The target is a YopX protein domain-containing protein from Bacteroidota.

Target sequence: MCLKDNADQFKKWTKVSLEGECGVIVDIKGLSTIIRWDTPKENDFEDWFSCWGTFIEMGGEIIDKDYKFVFINDNGTLKK

Starting nanobody: EVQLLESGGGEVQPGGSLRLSCAASGSTFSGSTDSWYRQAPGKQREWVSTIFNSGRIYYAESVKGRFTISRDNAKNTLYLQMSSLRAEDTAVYYCARFDFDIDDPDLDGYYWGQGTLVTVKP

Predicted complex (target, then binder):
Amino acid sequence: MCLKDNADQFKKWTKVSLEGECGVIVDIKGLSTIIRWDTPKENDFEDWFSCWGTFIEMGGEIIDKDYKFVFINDNGTLKK
Amino acid sequence: EVQLLESGGGEVQPGGSLRLSCAASGSTFSGSTDSWYRQAPGKQREWVSTIFNSGRIYYAESVKGRFTISRDNAKNTLYLQMSSLRAEDTAVYYCARFDFDIDDPDLDGYYWGQGTLVTVKP
């Protein structure tokens, strides 16, 4: 089910979107990936993907590296 | 070790409803993302719905408005409420749970259940 041929595209600090939310990949541990979504919620790092084929099936996209987040910095920390 | 057991499958008429359950047992772990997948005979396994550890929920376009994923954390059980069933929904349905503590190269990051068959009669 999981297609691993997209792994080179989904690296740490890649900006992504899913269902109208934008976020950034902040950690990759083995098969686990942590996304920080662009929300005002403090310390919300709980989303994960280990299979980027599934992310794309869900409607996920890689977005422009120059996309400007509203609530977070490019490293996933909240803006002050 | 996480173990997943699906139930609730069966035969149903078009337009009918079924509720699938996936009972999870095993280790306690922080954060989980749980999904339903399905596989029709002769086809690749297809994603249906996911509920993330954040509480975010997503559906495949083919099931939006007809299927509802939910989870009861006290019972460690994942559900899929299926309504307005169609012949094309006939498949073996699988639940999957991601466990951050797994470092097994033979897994795609999920524990998988054994599957439960849903047949929508023509």

All structures and effects on binding here are computed predictions, not measurements.

## Mutant 1: S54K

The S54K mutant is predicted to bind about as tightly as the starting nanobody. In CDR2 (numbering runs sequentially along each chain), S54 only grazes target D44 and E46. Lysine adds a hydrogen bond to the backbone of target F45, but binder N53 loses its own to target D47. Gains and losses may cancel, and the starting design remains the current lead.

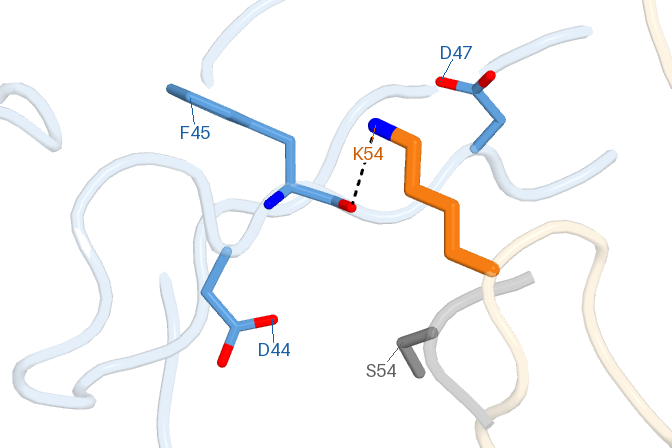
S54K, with the old side chain in gray, the new one in orange, and target D44, F45 and D47 in blue. Only one of the repeated predictions is pictured each time, with dashes for its possible hydrogen bonds; the discussion ignores those that don't recur across predictions.

## Mutant 2: F100Y and P105R

Predicted binding strength with F100Y and P105R, both in CDR3, is higher than for the current lead. F100 rests against target S32 and W48. Tyrosine keeps these contacts, reaches target D27, K29, T33 and I34, and hydrogen-bonds to the K29 backbone. Position 105 makes no lasting contact before or after. This points to the tyrosine, but neither mutation is tested alone. Both carry forward.

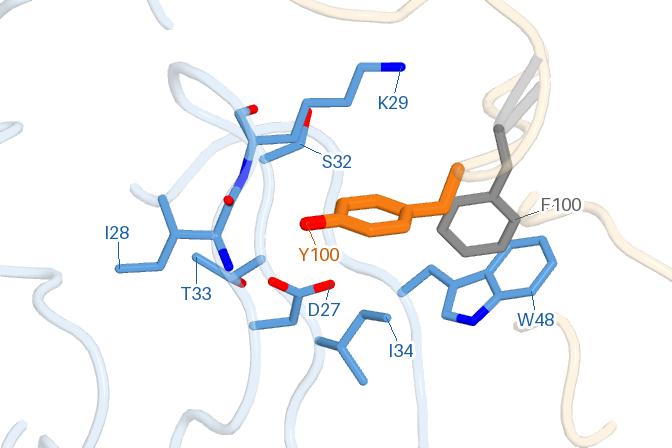
F100Y beside target D27, K29, S32, T33, I34 and W48.

## Mutant 3: Y58N, Y100L, L107V and Y110T

Consider Y58N in CDR2 with Y100L, L107V and Y110T in CDR3. Relative to the current lead, predicted affinity is sharply lowered, and no reliable bound arrangement emerges. Binder L107 only brushes target L31, but three engaged tyrosines disappear: Y58 against target L18 and E19, Y100 in its broad patch, and Y110 hydrogen-bonded to target S50. Losing so much aromatic surface is a plausible cause, and the set is discarded.

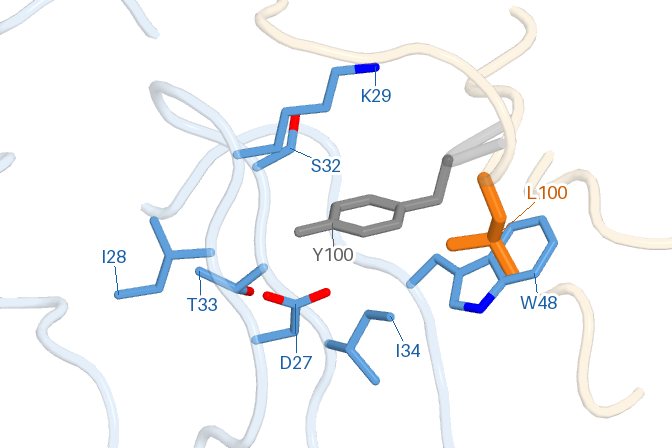
Y100L overlaid on the earlier pose, with target D27, K29, S32, I34 and W48.

## Mutant 4: N53F

The N53F mutant's modelled binding falls far short of the current lead's. N53, in CDR2, hydrogen-bonds to the backbone of target E46 and W48. A phenylalanine side chain is bulkier and cannot make those bonds, which may be why the mutant cannot be placed with confidence. N53 stays.

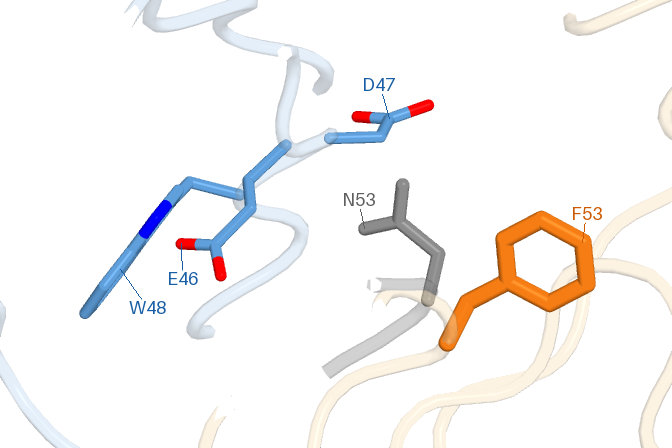
N53F with target E46, D47 and W48.

## Mutant 5: Y58H

The Y58H mutant is predicted to bind more tightly than the current lead. Histidine preserves tyrosine's contacts with target L18 and E19, adds one with target M58, and hydrogen-bonds to E19. A compact polar ring appears to suit this partly hydrophobic, partly acidic patch. Y58H is adopted.

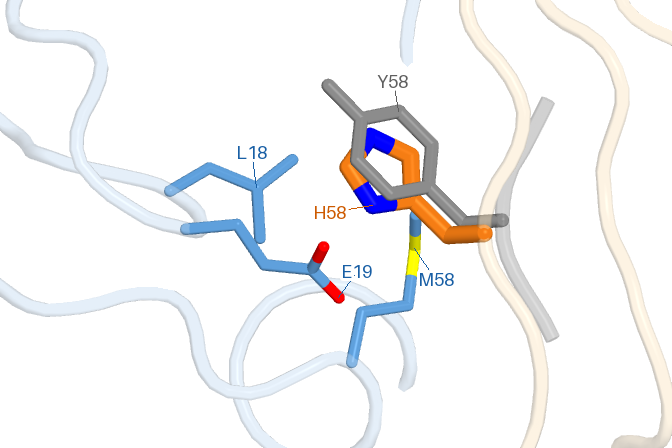
Y58H with target L18, E19 and M58.

## Mutant 6: D108Y

Computed binding strength for D108Y is higher than for the current lead. This CDR3 position is peripheral either way: aspartate skims target C2, L31 and S50, and tyrosine skims target K29. However, the binder shifts, and its R105 now forms a salt bridge with target D27 and lies against target I34, while binder Y37 and N53 lose some contacts. The benefit therefore seems indirect. D108Y is kept.

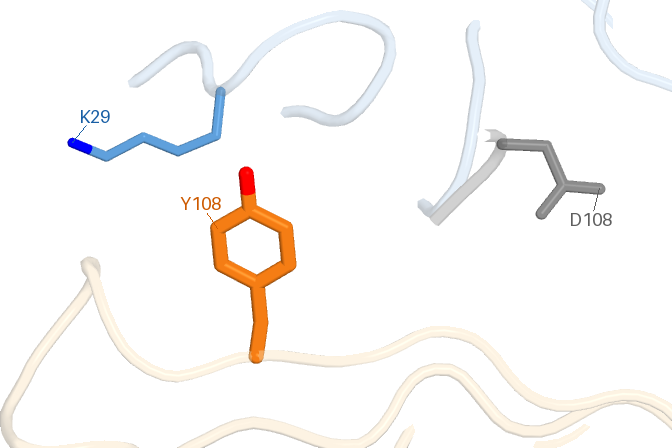
D108Y near target K29, with the old binder overlaid on the new pose.

## Mutant 7: I102V

Consider I102V in CDR3. Predicted affinity drops steeply from the current lead's, with no dependable pose. Isoleucine makes only glancing contact with target W48, and valine is just one carbon smaller, so the contacts do not explain a loss this large. I102 stays.

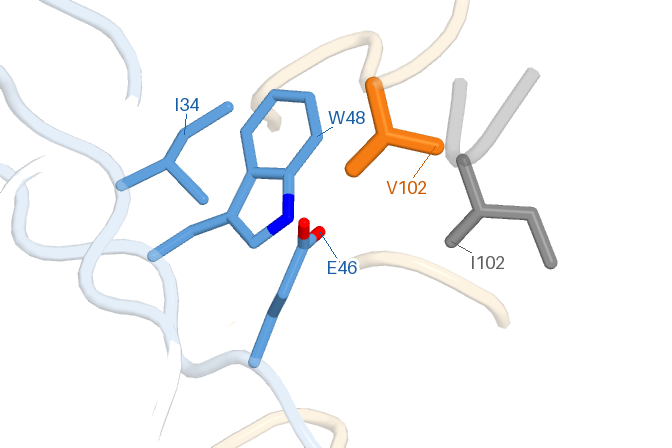
I102V overlaid on the earlier pose, with target I34, E46 and W48.

## Mutant 8: S54V, H58Y, F98L and D104N

With S54V, H58Y, F98L and D104N, modelled binding outperforms the current lead's. In CDR2, V54 trades serine's contacts with target D44 and D47 for nonpolar packing against target F45. The restored Y58 covers target L18, E19 and M58 without histidine's hydrogen bond. In CDR3, L98 keeps target S32, W48 and S50 but releases F49, while position 104 still has no stable partner.

Elsewhere, binder R56 leaves the like-charged target K41 and meets F45. Binder W47 and R105 gain backbone hydrogen bonds to target E57 and K29 respectively, though binder D106 loses its salt bridge to K29. No single mutation can take the credit, and all four carry forward.

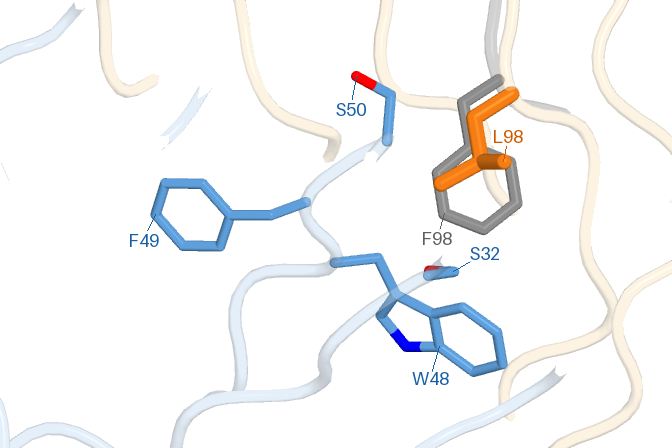
F98L with target S32, W48, F49 and S50.

## Mutant 9: G31S

The G31S mutant is expected to bind about as tightly as the current lead. Neither residue at this CDR1 position holds a contact with the target, so the added hydroxyl probably has nothing to engage. G31 stays.

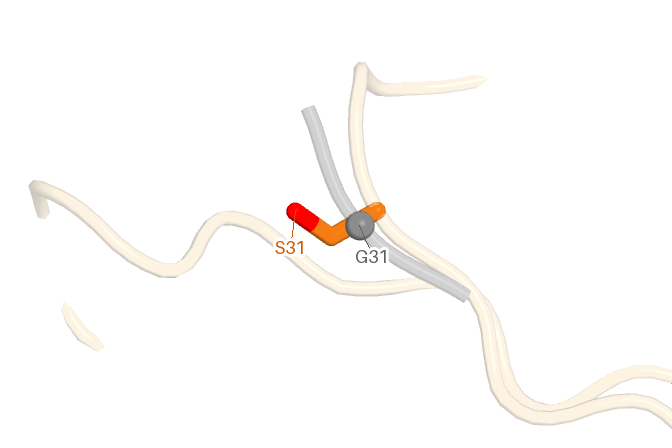
G31S, with no target residue close enough to draw.

## Mutant 10: R105W

Predicted binding strength for R105W is far lower than for the current lead. Binder R105 now forms salt bridges with target D27 and E46 and lies along target K29, I34 and W48. Tryptophan retains K29 and I34 and reaches target F45, but both salt bridges vanish and the pose moves. Bulk apparently cannot replace charge here, and the mutation is dropped.

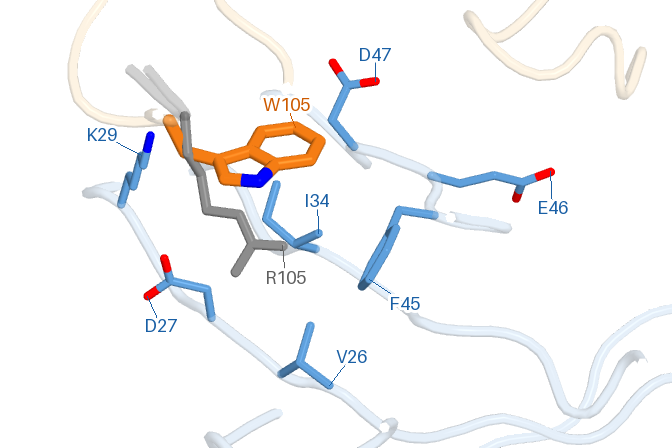
R105W with target D27, K29, I34, F45 and E46.

## Mutant 11: R105T

Consider R105T. Relative to the current lead, computed affinity is greatly lowered, and the binder's placement becomes uncertain. Threonine is neutral and probably too short to span target D27 and E46 as arginine does. It is not kept.

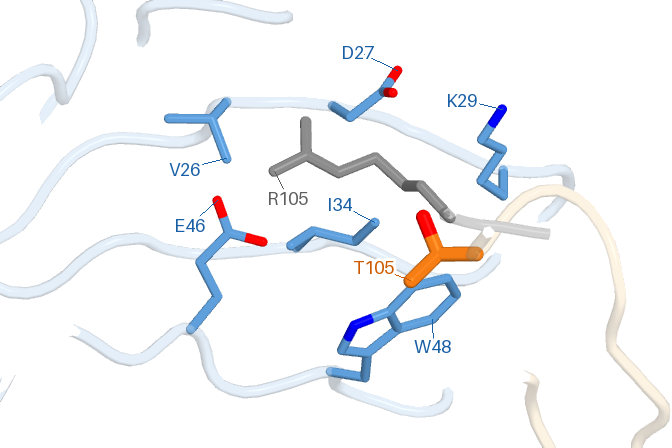
R105T overlaid on the earlier pose, with target D27, K29, I34, E46 and W48.

## Mutant 12: F52K

The F52K mutant's predicted binding trails the current lead's by a wide margin. F52, in CDR2, nestles among target D47, W48, F49 and M58. Lysine instead touches target E46 and hydrogen-bonds to the D47 backbone, while the binder shifts and its V54 and R56 leave target F45. This largely hydrophobic site seems to prefer a ring to a charge, so F52 stays.

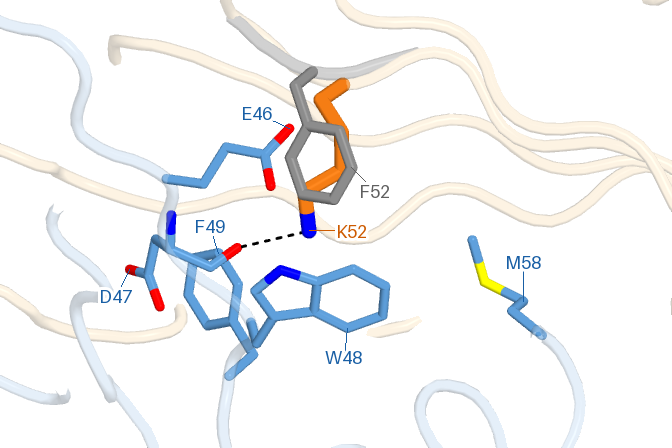
F52K with target E46, D47, W48, F49 and M58.

## Mutant 13: R105P

The R105P mutant is predicted to bind far less tightly than the current lead. In a shifted pose, proline contacts only target F49, and arginine's salt bridges are gone. Proline is the starting residue, so this reversion suggests that the design has come to depend on an arginine that at first has no steady partner. R105 is retained.

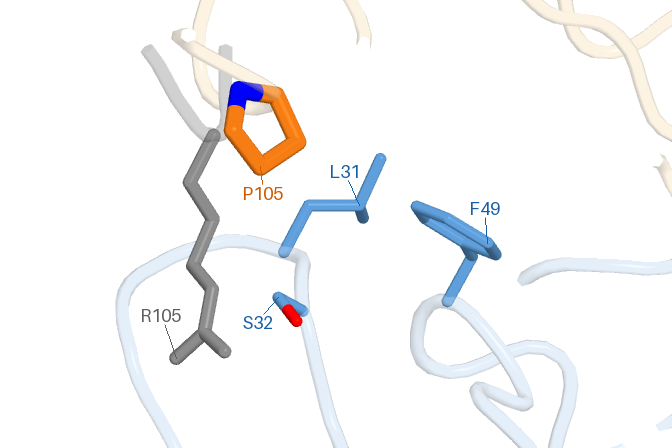
R105P with target L31, S32 and F49, the old binder overlaid on the new pose.

## Mutant 14: Y58P

Modelled binding strength for Y58P is much lower than for the current lead. Proline keeps tyrosine's contact with target M58 but loses L18 and E19, and binder F52 parts from target W48. Proline's short reach and constrained backbone may both unsettle CDR2. Y58 stays.

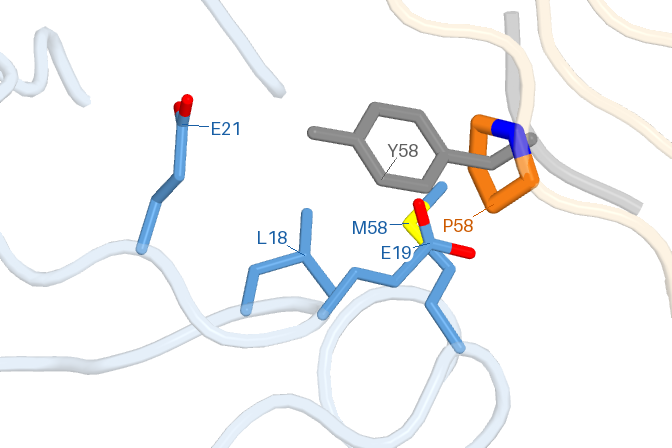
Y58P with target L18, E19, E21 and M58.

## Mutant 15: R56Q

Consider R56Q in CDR2. Predicted affinity falls far below the current lead's. Arginine forms salt bridges with target E21 and D47 and leans on F45, whereas glutamine scarcely reaches D47. Binder R105 also loses packing against target D27 and K29. This acidic patch seems to need a long, positive side chain, and R56 stays.

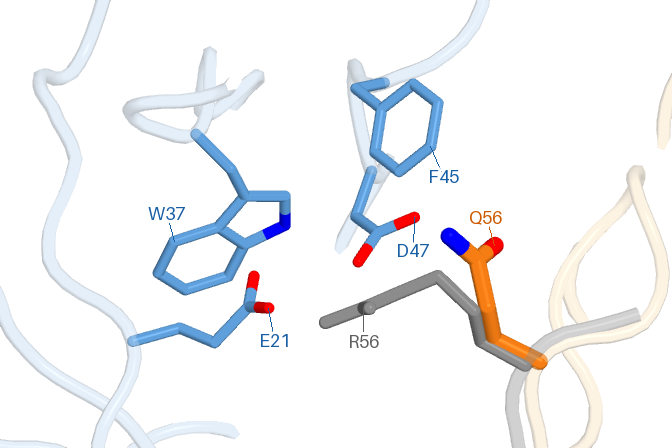
R56Q with target E21, W37, F45 and D47.

## Mutant 16: R56H, Y100R, L107F and Y110W

With R56H, Y100R, L107F and Y110W, computed binding greatly underperforms the current lead's, and no trustworthy pose forms. The mutations replace the arginine that pairs with target E21 and D47, two CDR3 residues lying against target W48, and the tyrosine bonded to target S50. R56Q makes the lost salt bridges a likely contributor, but the effects cannot be separated. None is kept.

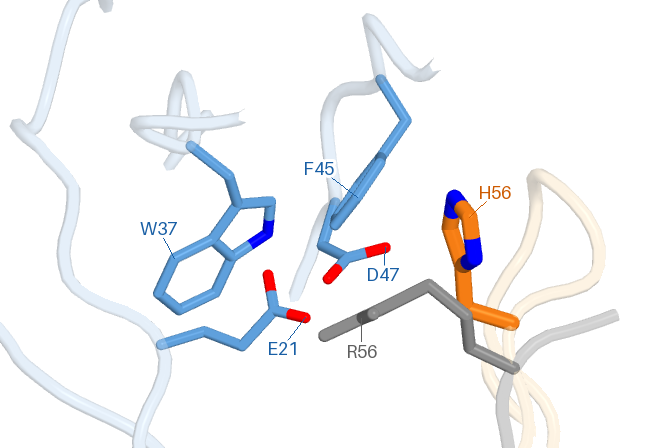
R56H with target E21, W37, F45 and D47.

## What the predictions favor

The best design is mutant 8, predicted to bind far better than the starting nanobody. It carries S54V, F98L, F100Y, D104N, P105R and D108Y, with position 58 back at tyrosine.

Final sequence: EVQLLESGGGEVQPGGSLRLSCAASGSTFSGSTDSWYRQAPGKQREWVSTIFNVGRIYYAESVKGRFTISRDNAKNTLYLQMSSLRAEDTAVYYCARLDYDIDNRDLYGYYWGQGTLVTVKP

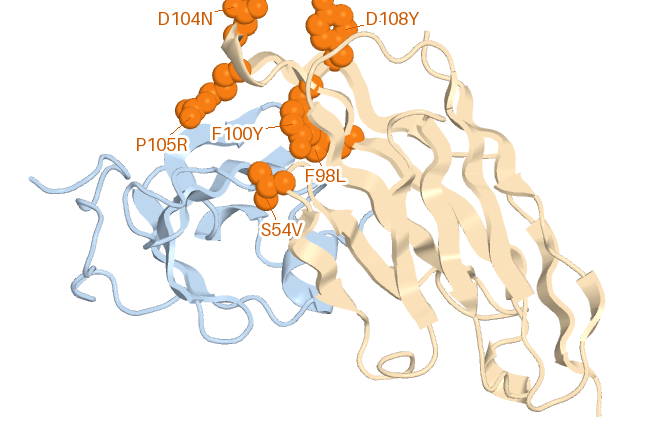
The final complex, with the target in pale blue, the binder in pale orange, and side chains that differ from the start as orange spheres.

The predictions favor a binder that surrounds target W48 with aromatic and aliphatic side chains, here F52, L98, Y100 and L107. They also favor two arginines facing acidic pairs: R56 for target E21 and D47, and R105 for target D27 and E46. Binder position 58 suits an aromatic ring, histidine or tyrosine, against target L18, E19 and M58.

Around this core, binder V54 covers target F45, and binder T33 and Y110 hydrogen-bond to target W48 and S50. The framework takes part too, with Y37, W47 and K64 engaging target T54, E57 and E19 respectively.

The changes to avoid are neutral replacements for either arginine, lysine at 52, phenylalanine at 53, proline at 58, and removing several interface tyrosines together. The predictions also favor keeping I102, although its contacts do not reveal why.